# Editing a nanobody against a LUD domain-containing protein

The target is a bacterial LUD domain-containing protein.

Target sequence: MVDQYQKNLTPEQNIEIRRQELLVDLFFTGANAVTEDGQLVNLDGTGNRVAALTFGPKNVIVLVGRNKVTPDLEAAMVRVKNFAAPANAIRLQKQTPCAKTAYCEECSGPGRICNTWTITEKSNPKGRIKVILINQDLGL

Starting nanobody, numbered sequentially along the chain: DVQLQASGGGSVQAGGSLRLSCVASQNIFSFPFMGWYRQVPGSQRERVALINSAETYYAGSVEGRFTISRDNAKNSIYLQMNNLKPEDSAVYYCRATNLDDYWGQGTQVTVSS

Here is the predicted structure of the unmutated complex.
Amino acid sequence: MVDQYQKNLTPEQNIEIRRQELLVDLFFTGANAVTEDGQLVNLDGTGNRVAALTFGPKNVIVLVGRNKVTPDLEAAMVRVKNFAAPANAIRLQKQTPCAKTAYCEECSGPGRICNTWTITEKSNPKGRIKVILINQDLGL
Amino acid sequence: DVQLQASGGGSVQAGGSLRLSCVASQNIFSFPFMGWYRQVPGSQRERVALINSAETYYAGSVEGRFTISRDNAKNSIYLQMNNLKPEDSAVYYCRATNLDDYWGQGTQVTVSS
């Protein structure tokens, strides 16, 4: 696993580290929501997480806390857009409207962190992506 | 590949009870999402009850009457069905998933008035 929080990295070095993560044997990540039927929903800003989930790493482990389970895709998208994304904008100290109001206002500015949606319904090849649901709240 | 074997179906009078079992061929800890679905000929398969490591979920039509449970030592899930109604008649399928779907062969439940 590559540590993207190493000190003294330039923006270009951080981007290169994220590109290199697409070629690893094992990638660990979270999800913004998971449905009761087991579908994964992510909304990503930079796109490196959803790229790795979609293609690249030989194996992906998705760690999901119980707080991210939703009844269906519609509920998942509402949760992500109206709770997880604003909360992450606040946590990351972004200058988006949602970082100030704590709810999504459908901004289009350069600080926007809700750029790429993915819905993952099946692993291809079989077994490449595995979800671990943890009976605790994890993340936002 | 994982194999799921569903059993426990049968014929019962309205108001009766049945307990369905679903046994997996490997450790069910690998499946964060498991559940029971049912299907009447000519209709789509519908969700009945779901279970994960955190919670259980029920269709509104069965809530309060059906209970899903999980026994990791026996690699099984169960559906206790109480106060059965004729509209509960269907083929019941168990499902286990971790982005890879596995379905049991189904077990018939028939409830007569």
């Amino acid at each position: 696993m590559v540590d993207q929080y190493q000190k003294n990295l330039t923006p270009e070095q951080n981007i290169e580290i994220r590109r290199q993560e697409l070629l690893v044997d094992l990638f660990f990540t979270g999800a913004n929501a998971v449905t009761e039927d087991g579908q994964l929903v992510n909304l990503d800003g930079t796109g490196n997480r959803v790229a790795a989930l979609t293609f690249g790493p030989k194996n992906v482990i998705v760690l999901v806390g119980r707080n991210k389970v939703t009844p269906d895709l519609e509920a998942a998208m509402v949760r992500v857009k109206n709770f997880a994304a604003p909360a992450n904008a606040i946590r990351l100290q972004k200058q988006t409207p949602c970082a100030k109001t704590a709810y999504c206002e459908e901004c289009s500015g350069p600080g926007r962190i809700c750029n790429t949606w993915t819905i993952t319904e099946k692993s291809n090849p079989k077994g490449r992506i595995k979800v671990i649901l943890i009976n605790q709240d994890l993340g936002l | 590949d994982v194999q799921l074997q569903a059993s426990g179906g049968g014929s019962v009078q309205a108001g009766g009870s049945l307990r369905l079992s679903c046994v997996a061929s490997q450790n069910i800890f690998s499946f964060p999402f498991m559940g029971w679905y049912r299907q009447v000929p000519g209709s789509q398969r519908e969700r009945v009850a779901l279970i994960n490591s955190a919670e259980t979920y029920y269709a509104g039509s069965v809530e309060g009457r059906f209970t899903i449970s999980r026994d990791n030592a026996k690699n099984s899930i169960y559906l206790q069905m109480n106060n059965l109604k004729p509209e509960d008649s269907a083929v019941y399928y168990c499902r286990a998933t971790n982005l890879d779907d596995y379905w049991g062969q189904g077990t018939q439940v028939t409830v007569s008035s």

All structures and binding effects here are computed, and confirming them would take experiments.

## Candidate 1: Asn52 to Asp, Asp101 to Glu, Tyr102 to Arg

In CDR2, Asn52 rests against target Leu133. In CDR3, Asp101 forms a salt bridge with target Lys122, and Tyr102 grazes target Lys126. What happens when they become Asp, Glu and Arg, respectively?

Result: This is a far poorer predicted binder, so the starting design remains the template for further edits. No reliable bound arrangement emerges, and no single edit can be blamed.

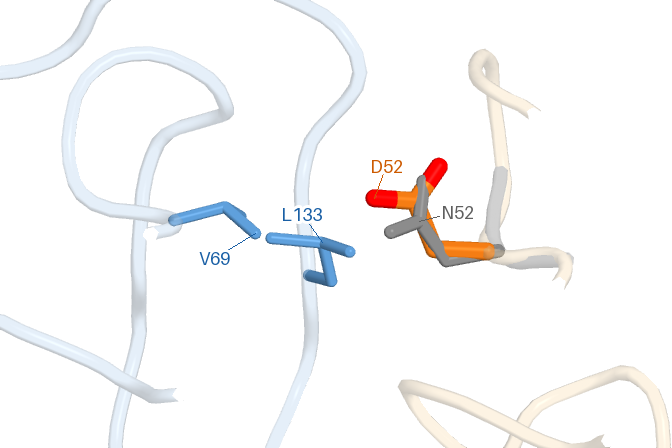
Asn52 to Asp, overlaid on the template's pose, with the old side chain gray, the new one orange, and target Val69 and Leu133 blue. Dashes in these pictures mark polar contacts in a single prediction; the discussion ignores those that don't recur across predictions.

## Candidate 2: Asn98 to Asp

Asn98 in CDR3 touches target Lys130 and Val131 and hydrogen-bonds to the Val131 backbone. How does the similarly shaped Asp compare?

Result: Asp makes a far poorer predicted binder, with no dependable pose, and is dropped. The backbone contact may need Asn's neutral amide, which can both donate and accept hydrogen bonds.

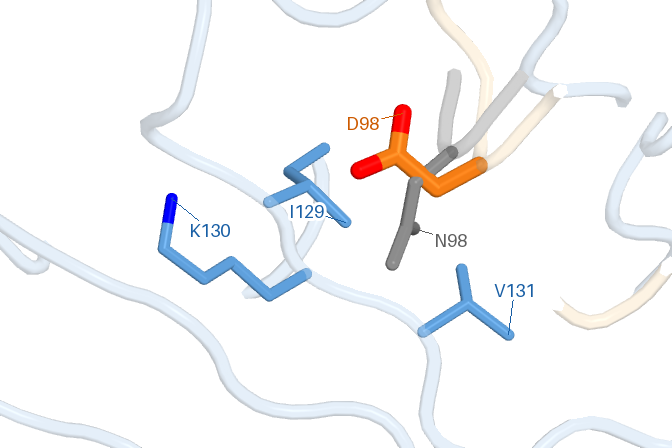
Asn98 to Asp beside target Ile129, Lys130 and Val131.

## Candidate 3: Tyr57 to Phe

Tyr57 in CDR2 lies against target Glu36. What does removing its hydroxyl do?

Result: Predicted binding is about the same, and the template keeps Tyr. Phe still meets target Glu36 and also reaches Val69, suggesting that the ring does most of the work.

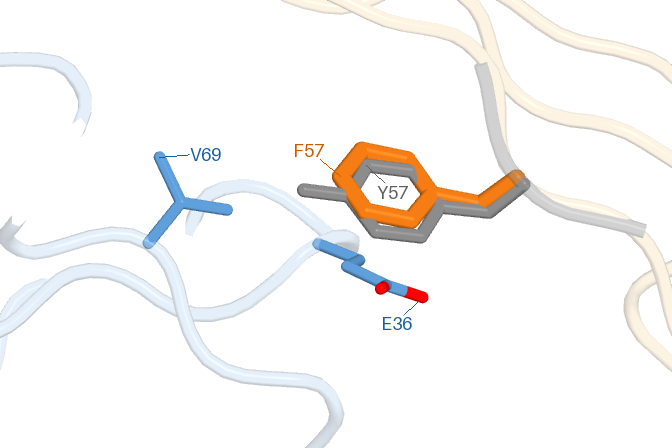
Tyr57 to Phe with target Glu36 and Val69.

## Candidate 4: Asn98 to Thr

Thr is neutral and polar, like Asn. How does it fare in place of binder Asn98, against target Lys130 and the Val131 backbone?

Result: The candidate is a much poorer predicted binder and cannot be placed reliably, so Asn stays. The shorter, branched Thr probably cannot reproduce the amide's hydrogen-bond geometry.

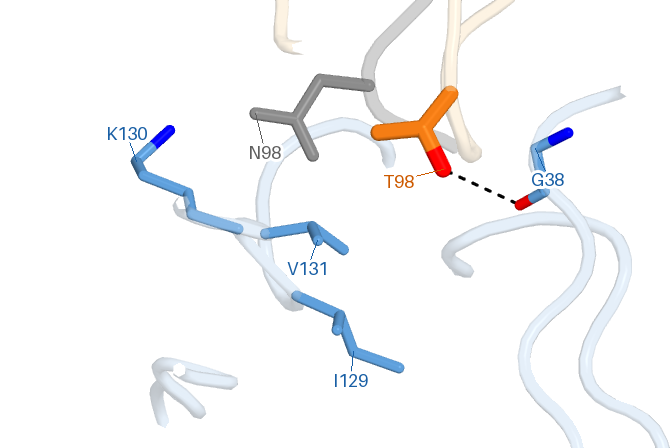
Asn98 to Thr near target Gly38, Ile129, Lys130 and Val131.

## Candidate 5: Leu99 to Phe

Leu99 in CDR3 sits among target Leu40, Thr120, Lys122, Ser123, Ile129 and Val131. How does this partly hydrophobic pocket respond to Phe?

Result: A far poorer predicted binder results, without a convincing pose, and Leu is retained. The pocket may be too tight for a rigid aromatic ring.

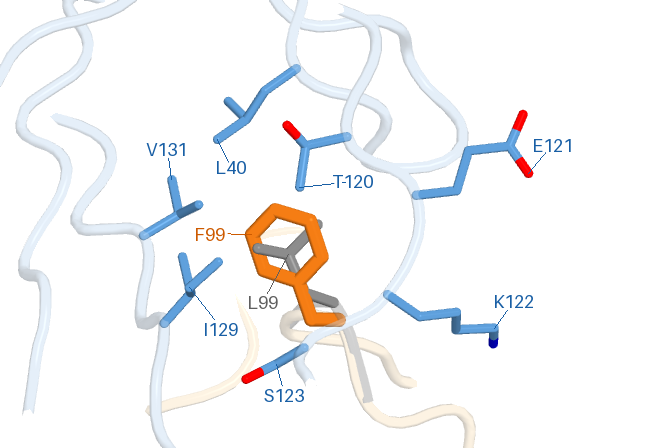
Leu99 to Phe amid target residues including Leu40, Thr120, Ile129 and Val131.

## Candidate 6: Ala54 to Tyr

Ala54 in CDR2 touches target Arg66. What follows when the much larger Tyr replaces it?

Result: This is a better predicted binder and becomes the template. Tyr lies along target Leu133, Ile134 and Asn135, hydrogen-bonding to the Leu133 and Asn135 backbones. Its ring probably helps by covering surface beyond Ala's reach. Among other shifts, binder Leu99 gains a backbone hydrogen bond with target Ser123, while binder Arg95 loses its salt bridge to target Asp37.

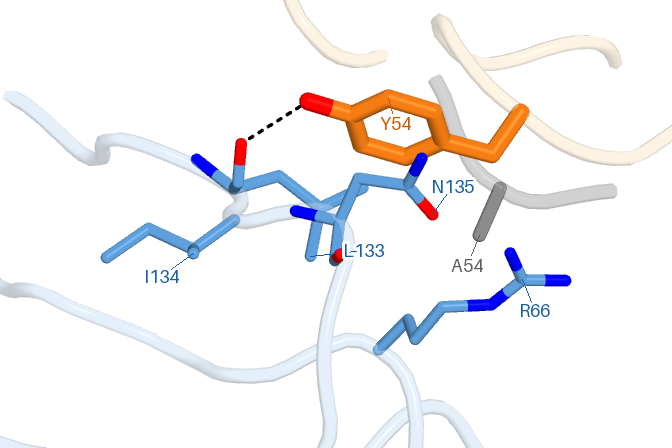
Ala54 to Tyr with target Arg66, Leu133, Ile134 and Asn135.

## Candidate 7: Asp101 to Ser

In this template, Asp101 of CDR3 only brushes target Lys122. What is the effect of a small, uncharged Ser?

Result: Ser gives a far poorer predicted binder with no trustworthy pose, so Asp stays. The faint contact does not explain this; Asp may support the loop's shape or provide useful charge.

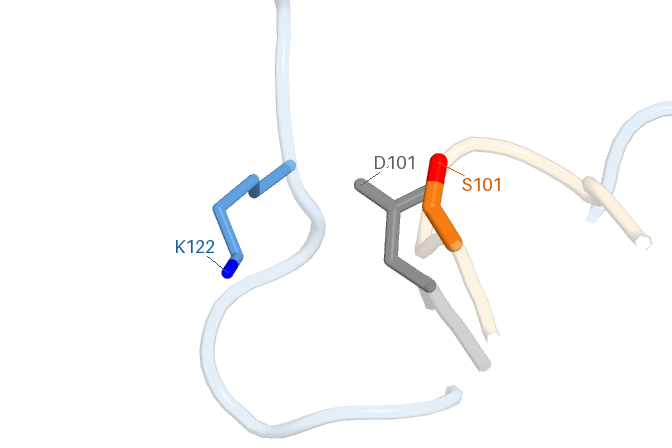
Asp101 to Ser near target Lys122.

## Candidate 8: Glu55 to Asp

Glu55 in CDR2 forms a salt bridge with target Arg66. What if the same charge sits on a shorter side chain?

Result: The edit yields a better predicted binder and is carried forward. The salt bridge persists, and binder Tyr54 now also contacts target Arg66. The less flexible Asp may hold that arginine closer to the ring.

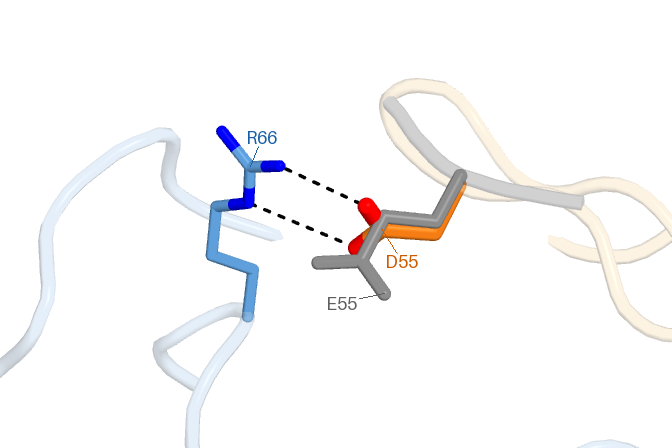
Glu55 to Asp beside target Arg66.

## Candidate 9: Asp100 to Glu

Asp100 in CDR3 leans on target Lys126 and hydrogen-bonds to the Gly127 backbone. Does lengthening it to Glu matter?

Result: The candidate is a comparable predicted binder, leaving the template unchanged. Glu keeps the contact with target Lys126 but loses the hydrogen bond, which therefore seems dispensable.

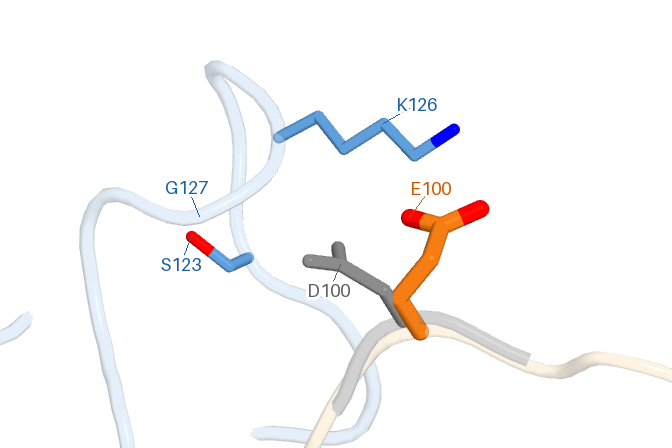
Asp100 to Glu with target Ser123, Lys126 and Gly127.

## Candidate 10: Asn98 to Lys

Binder Asn98 still touches target Lys130 and hydrogen-bonds to the Val131 backbone. How does a long, positive Lys do there?

Result: It makes a much poorer predicted binder, lacks a reliable pose and is discarded. With Asp, Thr and Lys all faring badly, the likely requirement is Asn's particular size and hydrogen-bonding pattern.

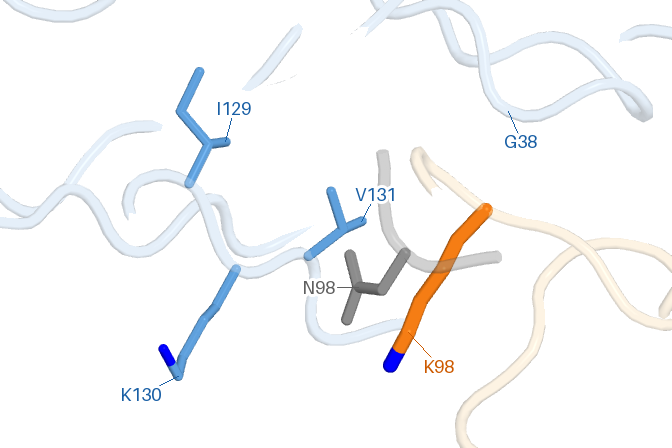
Asn98 to Lys near target Gly38, Ile129, Lys130 and Val131.

## Candidate 11: Pro32 to Ile, Leu50 to Ile, Asp100 to Glu

Pro32 in CDR1 touches target Val131 and Leu133, Leu50 in CDR2 meets target Glu36, and Asp100 in CDR3 contacts target Lys126 and Gly127. What do Ile, Ile and Glu do together in their places?

Result: The combination is a better predicted binder, and all three edits enter the template. Each position keeps its partners, including the hydrogen bond to target Gly127. Binder Tyr102 gains a hydrogen bond to target Lys126, binder Phe33 trades target Val34 and Val131 for Glu36 and Val69, and binder Asn98 loses touch with target Lys130.

Glu100 alone changed little, so the gain probably involves one or both isoleucines, perhaps through snugger packing. Their contributions cannot be separated.

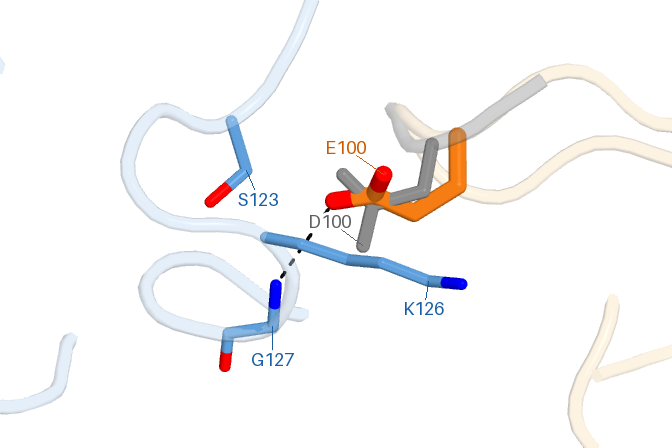
Asp100 to Glu beside target Ser123, Lys126 and Gly127.

## Candidate 12: Tyr57 to Phe

Binder Tyr57 now rests on target Glu36 and Val69. How does Phe compare in this setting?

Result: Predicted binding is essentially unchanged, and Tyr remains. Phe has the same partners, again suggesting that the hydroxyl adds little.

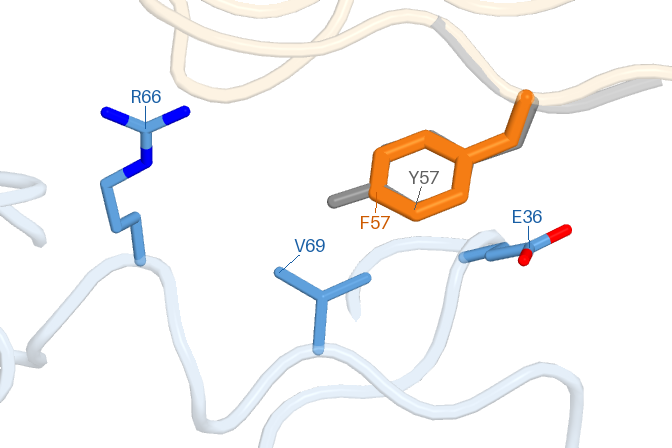
Tyr57 to Phe with target Glu36, Arg66 and Val69.

## Candidate 13: Ile50 to Gly

Ile50 in CDR2 sits against target Glu36. What happens when Gly removes the side chain entirely?

Result: This far poorer predicted binder has no credible pose, so the template keeps Ile. Gly may leave a gap at the interface or loosen the nanobody's backbone.

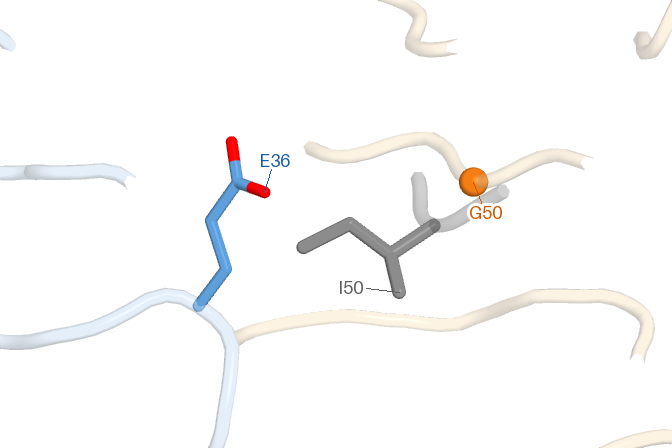
Ile50 to Gly beside target Glu36.

## Candidate 14: Asn52 to Leu

Asn52 in CDR2 contacts the hydrophobic target Leu133. How does a nonpolar Leu of similar size fare?

Result: Leu produces a much poorer predicted binder that cannot be positioned with confidence, and Asn stays. The contact alone does not explain why; the amide might help shape CDR2.

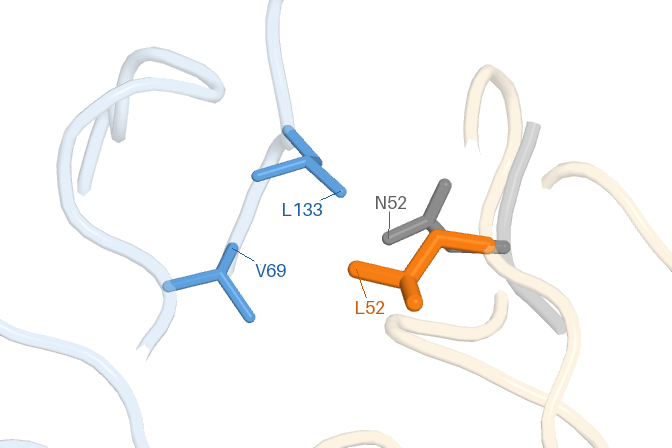
Asn52 to Leu near target Val69 and Leu133.

## Candidate 15: Tyr54 to Phe

Binder Tyr54 touches target Arg66, Leu133, Ile134 and Asn135, hydrogen-bonding to the Leu133 and Asn135 backbones. What changes without its hydroxyl?

Result: Phe is about as good a predicted binder, and the template stands. The packing survives while the hydrogen bonds disappear, so the ring probably accounts for most of the advantage over Ala.

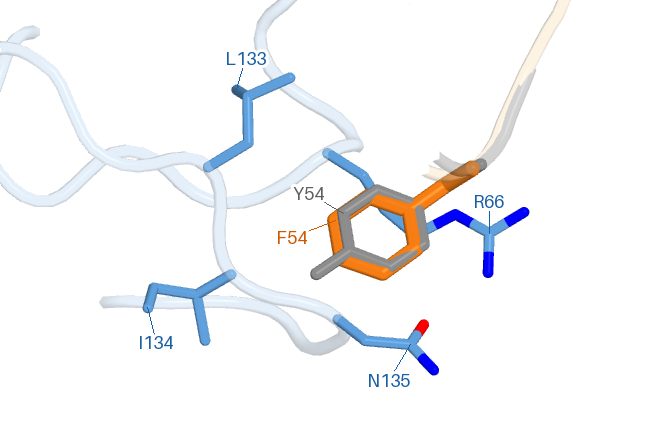
Tyr54 to Phe with target Arg66, Leu133, Ile134 and Asn135.

## Candidate 16: Ile50 to Ala

Ala trims binder Ile50, which lies against target Glu36, to a methyl group. How does that affect the design?

Result: The candidate is a far poorer predicted binder with no dependable pose, and is set aside. Since Ala fails like Gly, lost bulk is a likelier cause than backbone flexibility alone.

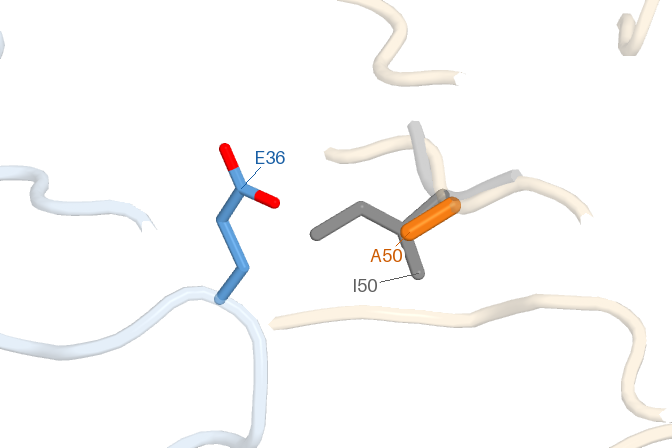
Ile50 to Ala beside target Glu36.

## Candidate 17: Leu99 to Tyr

Binder Leu99 nestles among target Leu40, Thr120, Lys122, Ile129 and Val131, with a backbone-to-backbone hydrogen bond to Ser123. What does Tyr, a ring with a polar tip, do here?

Result: Tyr makes a far poorer predicted binder, without a reliable pose, so Leu stays. As with Phe, the ring probably does not fit.

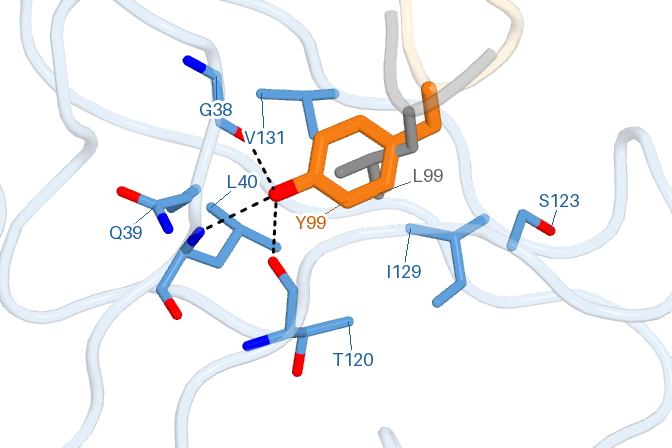
Leu99 to Tyr amid target residues including Leu40, Thr120, Ile129 and Val131.

## The final design

Candidate 11 is the best overall, carrying Pro32 to Ile, Leu50 to Ile, Ala54 to Tyr, Glu55 to Asp and Asp100 to Glu. It is a far better predicted binder than the starting nanobody, and its interface is modelled with moderate confidence.

Final sequence: DVQLQASGGGSVQAGGSLRLSCVASQNIFSFIFMGWYRQVPGSQRERVAIINSYDTYYAGSVEGRFTISRDNAKNSIYLQMNNLKPEDSAVYYCRATNLEDYWGQGTQVTVSS

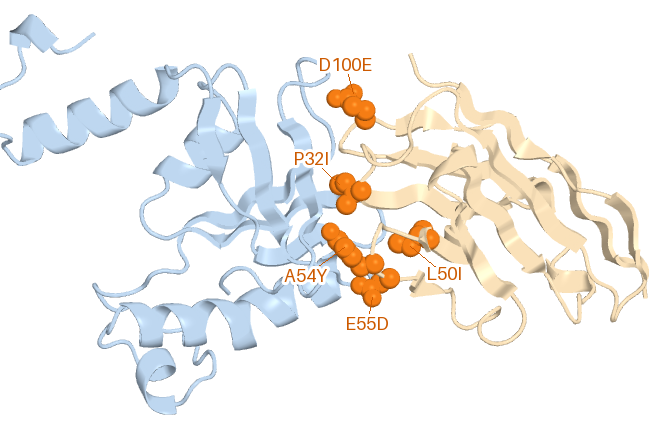
The final complex, with the target pale blue, the binder pale orange and side chains that differ from the start as orange spheres.

## What this target wants from a binder

In CDR3, the predictions favor Asn98 against the backbone of target Val131, and Leu99 in the pocket lined by target Leu40, Ile129 and Val131. Binder position 100 accepts either acid, while Asp101 is favored over Ser despite little direct contact.

In CDR2, they favor a bulky aliphatic residue at 50 against target Glu36, Asn at 52, an aromatic ring at 54 along target Leu133 to Asn135, and a short acid at 55 facing target Arg66. Tyr and Phe serve about equally at both 54 and 57.

In CDR1, Ile32 covers target Val131 and Leu133, though it was never tested alone. Framework Tyr37 and Arg47 engage the target's acidic Glu36 and Asp37 patch, but neither was edited.

The predictions argue against aromatic rings at binder position 99, Gly or Ala at 50, Leu at 52, and Asp, Thr or Lys at 98.